Client: This site mixes exposed hydrophobic side chains and strand backbone with loops rich in lysine and arginine. How does one small binder suit both greasy and polar surfaces? My target is an ATP-dependent zinc protease domain-containing protein.

Target sequence: MFKKKTAGLVEPITLINGKNQITVLGKFDTGAQRTSIDKTLFEKLKLKSIGEVEVKNIHGTSKRPLAELVLIIKGKRLAARVNVADRSLRKFKVLIGRSTIFNNFIVDITKSHNSPLVGDLNESLRNWGKR

Starting minibinder, 78 residues: SEEAARQLRENLLEVAQDVIPLSTGKLRRLFKRIYSMTKAGEFTNAEKRKILIKALKIKAALEDAANGGSGSSDDDDQ

The predicted pose of the binder on its target:
Amino acid sequence: MFKKKTAGLVEPITLINGKNQITVLGKFDTGAQRTSIDKTLFEKLKLKSIGEVEVKNIHGTSKRPLAELVLIIKGKRLAARVNVADRSLRKFKVLIGRSTIFNNFIVDITKSHNSPLVGDLNESLRNWGKR
Amino acid sequence: SEEAARQLRENLLEVAQDVIPLSTGKLRRLFKRIYSMTKAGEFTNAEKRKILIKALKIKAALEDAANGGSGSSDDDDQ
């Protein structure tokens, strides 16, 4: 396993803890050392704290719970240790940090997943509705 | 698993509910239809996964238009 997959800045992330799973969009953030998830995801996945980490940023210093889970990103199944934060006011509830990017992904900032998909989705629904 | 299938359904219902108030016209009608068909069980799991990915991307685009984009990372733990 020596080939890295190319990821855009924003990718679907499936988060898994045992039988619990949810898919959201996540942002790749090479400025963050550790992957971070919103507290609502921690609760929905029934994750348990395995400790705390101190996080320093431009807003100050805080302590955040740590959790372990599995991530599926671009088909790769990855064990990850993540911190838990209140991201209720943030656009993305998952931030993919260097600890997850390392050896797994090349981040290509030219790849956008905000393309106009409405026409494609509408056509798909018409076809599925005719069955 | 059955639990995974149930959570996939709930995931899609929640995303559709988030898109509806951010949208208008044909897009809003499309997501109301996605919501009702998902609730009625009219999609296979494979179809729900495909719809979910597209729905998440549409939601993000609508949120970008409303909120002006994301800032820099706020995480710097070592």

Consultant: Take each swap against the parent, meaning the best design so far. All structures and binding outcomes here are computed, not measured in the lab.

Client: Binder E14 forms a salt bridge with target K44. Would I regret ordering E to D at position 14?

Consultant: Not really; predicted binding is about the same. The shorter D14 has no steady contact, suggesting that the bridge is dispensable.

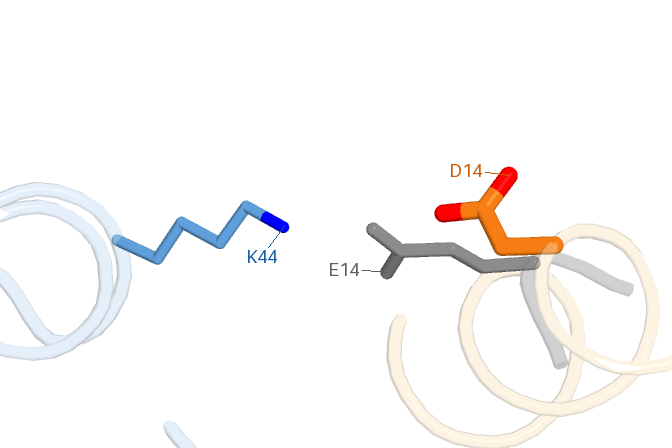
E to D at position 14, with the old side chain gray, the new one orange and target K44 blue. The close-ups each come from a single predicted structure, whose polar contacts are dashed; the text counts only contacts that most of the models share.

Client: Binder K50 rests against target W128. Is K to E at position 50 at least as good as the parent?

Consultant: Yes, it is predicted to surpass it, and becomes the parent. E50 keeps that contact and hydrogen-bonds to target S124, which may explain the gain. Nearby, the binder also gains contacts with target K130 and loses some with N122 and L125.

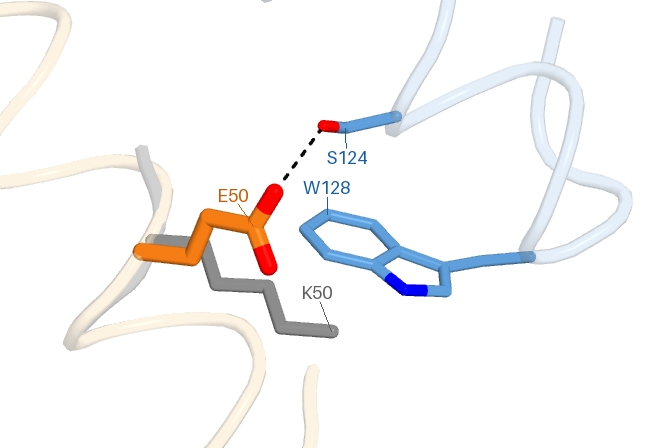
K to E at position 50, with target S124 and W128.

Client: Binder Q78 touches target K56, and their backbones hydrogen-bond. Does Q to H at position 78 compromise recognition?

Consultant: No, predicted recognition is unaffected. H78 leans on target N57 instead but keeps the backbone bond, which probably needs no particular side chain.

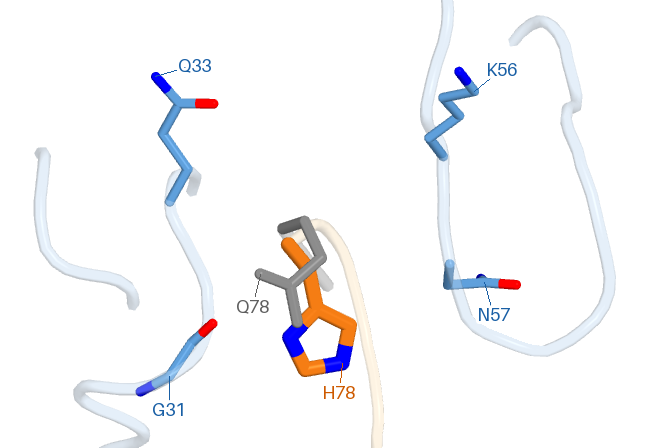
Q to H at position 78, with target K56 and N57.

Client: Binder N11 contacts target I22 and hydrogen-bonds to the target's T23 backbone. Does N to E at position 11 tighten or loosen the modelled complex?

Consultant: It loosens it. No reliable pose emerges, so I can only suggest that a charge sits poorly beside this strand.

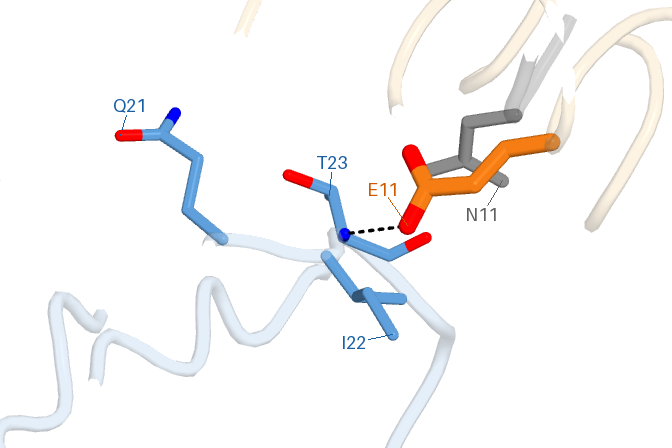
N to E at position 11, with target Q21, I22 and T23.

Client: Does N to V at position 11, replacing the same hydrogen-bonding residue, retain less predicted affinity than the parent?

Consultant: No, about the same. V11 has no steady contact, but binder Q7 shifts from target N20 to the T23 backbone, perhaps compensating. N11 stays.

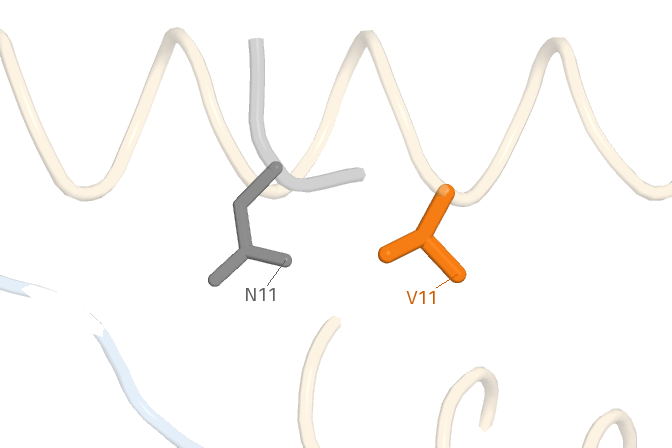
N to V at position 11, with the old binder overlaid on the new pose and no target residue near enough to draw.

Client: Binder M37 lies against target K130. Is M to R at position 37 favourable or unfavourable?

Consultant: Neither; it looks neutral in the prediction. R37 hydrogen-bonds to the backbone of target L125, apparently an even trade.

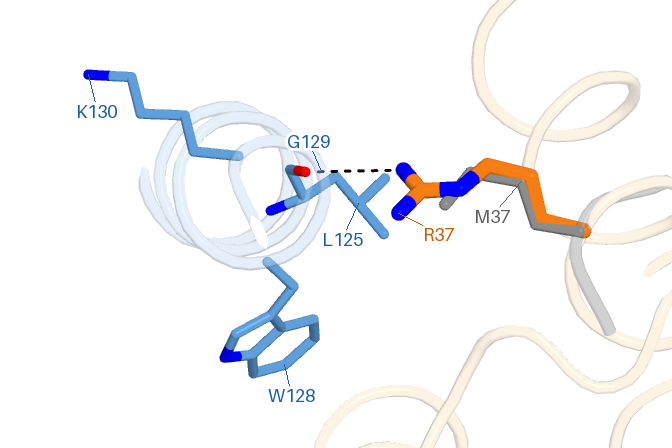
M to R at position 37, with target L125 and K130.

Client: Binder E3 touches target K19. Is E to D at position 3 an order I'd regret?

Consultant: Not really; expected binding is unchanged. D3 keeps both charge and contact, so the extra length seems unnecessary.

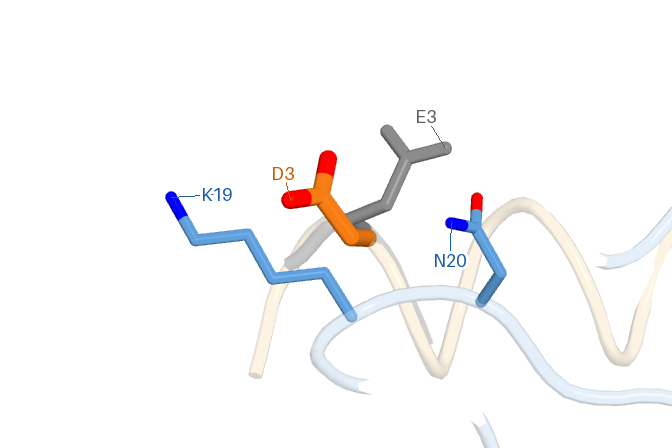
E to D at position 3, with target K19 and N20.

Client: Binder I34, in helix 2, sits against target L121. Does I to M at position 34 at least match the parent?

Consultant: No, its predicted binding falls short. The pose is too uncertain to read, but branched isoleucine may fit that leucine better than flexible methionine does.

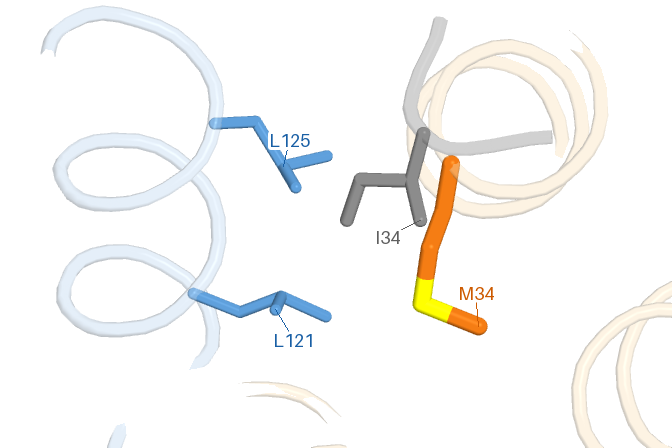
I to M at position 34, with target L121 and L125.

Client: Binder loop residue S70 has no steady target contact. Does S to H at position 70 harm recognition?

Consultant: No, modelled recognition holds. H70 finds no partner either, and binder contacts with target D120 and L117 drop away without evident cost.

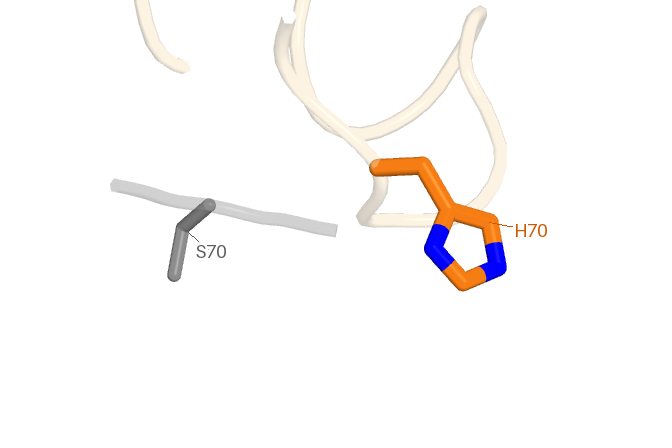
S to H at position 70, with the old binder overlaid on the new pose and no target residue near enough to draw.

Client: Binder R49, in helix 3, also lacks a steady partner. Does R to M at position 49 tighten or loosen the modelled complex?

Consultant: It tightens it greatly, and this design becomes the parent. M49 only grazes target T23, so contacts don't explain the gain. Removing a positive charge near a basic target might contribute.

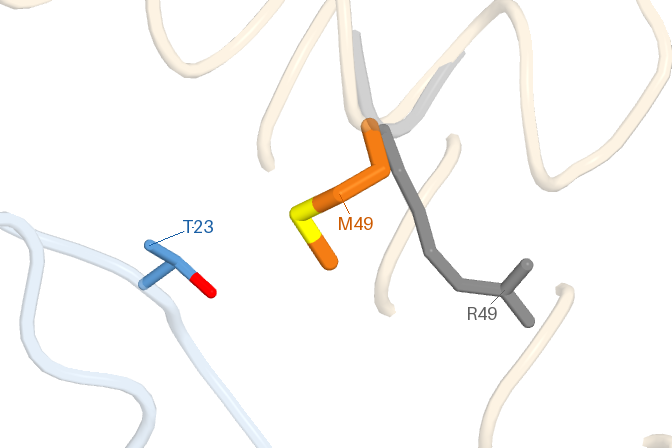
R to M at position 49, with target T23.

Client: Binder A61 just brushes target S115. Does A to D at position 61 leave less predicted affinity?

Consultant: No, it retains about the same. D61 hydrogen-bonds to that serine, while binder I51 loses target L121, possibly cancelling any benefit.

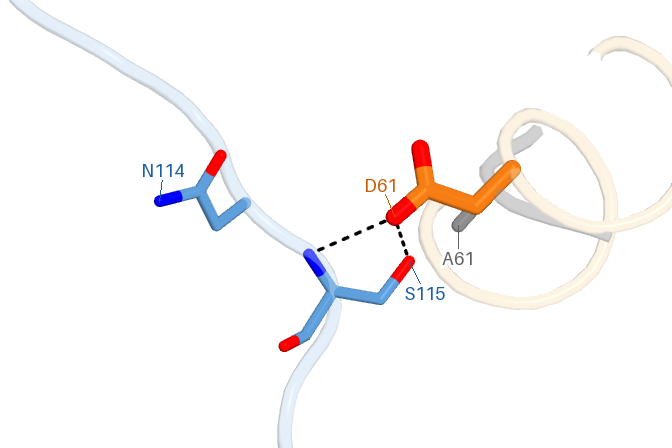
A to D at position 61, with target N114 and S115.

Client: Binder L30 contacts target L121. How would you rate L to F at position 30?

Consultant: Neutral for predicted binding. F30 meets target L125 instead, and binder I34 loses target L121, so the ring seems merely to redistribute packing.

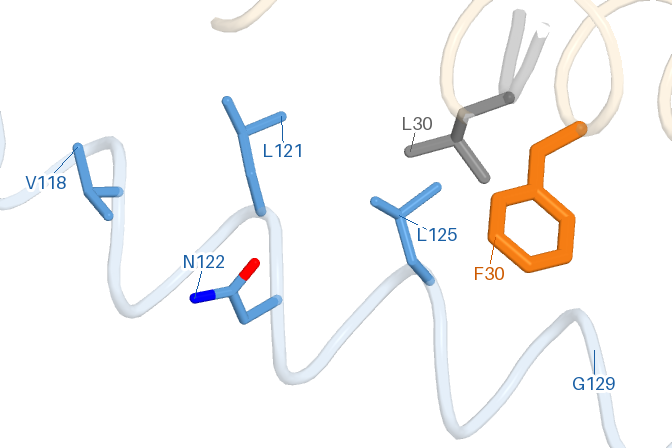
L to F at position 30, with target L121 and L125.

Client: Binder Q7 hydrogen-bonds to target N20 and the target's Q21 backbone. Would I regret Q to Y at position 7?

Consultant: Probably; predicted binding gets far worse. There is no trustworthy pose, but a bulky ring plausibly cannot reproduce the amide's fit against the strand.

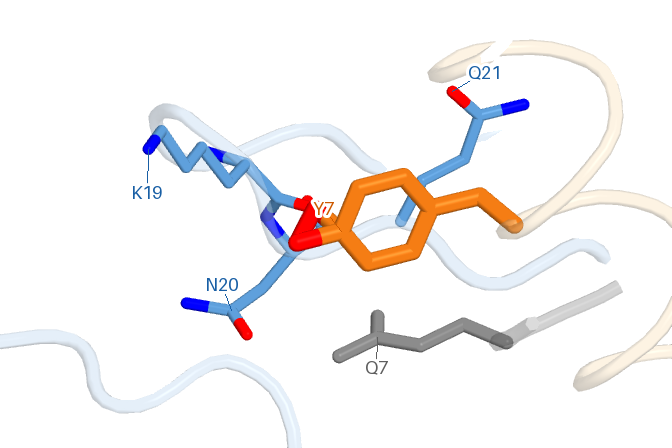
Q to Y at position 7, with target K19, N20 and Q21.

Client: Binder K57 lies against target H113 and L117. Does K to F at position 57 clear the parent's bar?

Consultant: Yes, its predicted binding is better, and the swap is carried forward. F57 keeps both contacts and adds target P12 and L25, likely filling a hydrophobic patch that suits lysine less well. Binder D74 also gains a salt bridge with target R90.

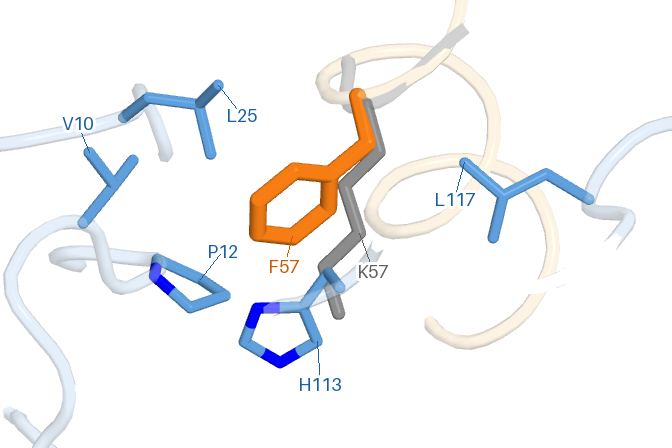
K to F at position 57, with target P12, L25, H113 and L117.

Client: With the ring on that patch, does F to Q at position 57 compromise recognition?

Consultant: Yes, predicted recognition suffers badly. Q57 only skims target L25, H113 and L117, and the bridge to target R90 goes. This supports a need for hydrophobic bulk, and F57 stays.

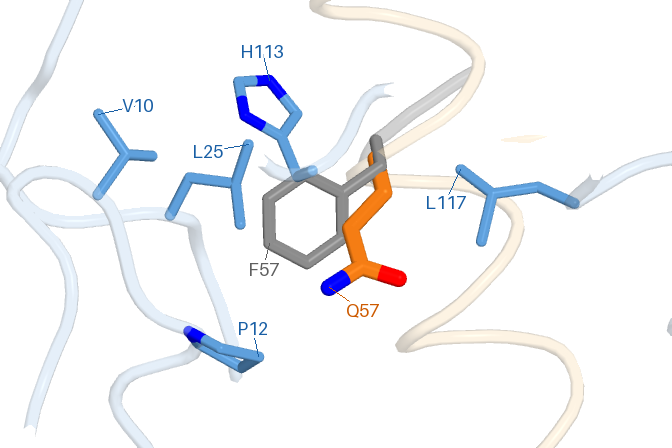
F to Q at position 57, with target P12, L25, H113 and L117.

Client: Binder D76 touches target L95, close to the like charge of target D29. Does D to W at position 76 tighten or loosen things?

Consultant: Neither; the modelled complex is about as tight. W76 scarcely reaches target R90, so any relief from repulsion may be offset by lost packing.

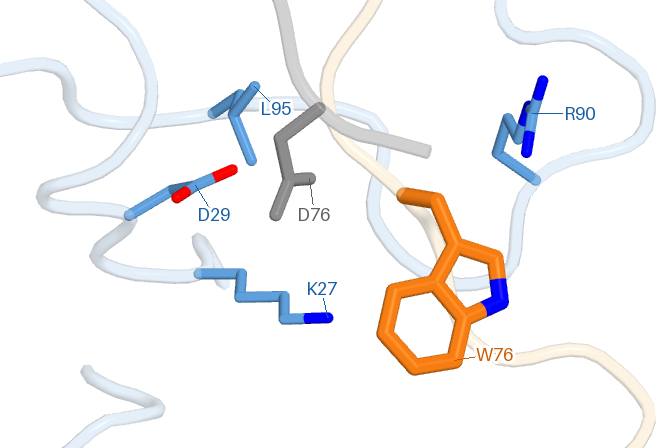
D to W at position 76, with target D29, R90 and L95.

Client: Binder A60 lightly touches target L25 and K91. Does A to L at position 60 retain less affinity in the prediction?

Consultant: Yes, it retains less. L60 presses against target L25, K91 and F92, but added contact need not mean better fit. Leucine may crowd a space sized for alanine.

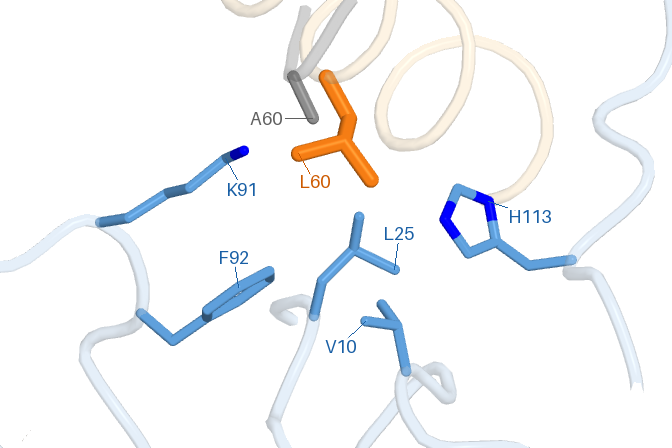
A to L at position 60, with target L25, K91 and F92.

Client: Which design comes out best overall?

Consultant: The one combining K to E at position 50, R to M at position 49 and K to F at position 57. It is predicted to bind far better than the start, with a confidently modelled interface.

Its sequence: SEEAARQLRENLLEVAQDVIPLSTGKLRRLFKRIYSMTKAGEFTNAEKMEILIKALFIKAALEDAANGGSGSSDDDDQ

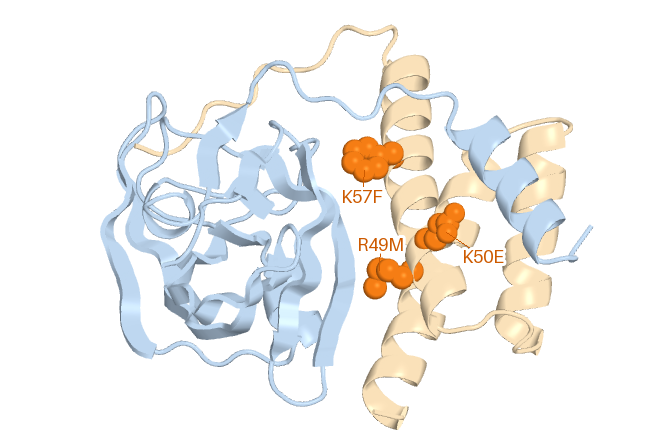
The whole final complex, with the target pale blue, the binder pale orange and side chains that differ from the start as orange spheres.

Client: So what does this target want from a binder?

Consultant: The predictions favour a hydrophobic face on binder helix 3. F57 covers target P12, L25, H113 and L117, flanked by binder I51, L56 and I58. On the same helix, they prefer glutamate to lysine at 50, beside target S124 and W128, and methionine to arginine at 49.

Binder helix 2 meets target L121 through L30, F31 and I34, while helix 1 offers the amides of Q7 and N11 to the target strand. The acidic tail pairs with target R64, R87 and R90, though the tail swaps tried are neutral.

The predictions argue against tyrosine at binder position 7, glutamate at 11, methionine at 34, a polar side chain at 57 and leucine's bulk at 60.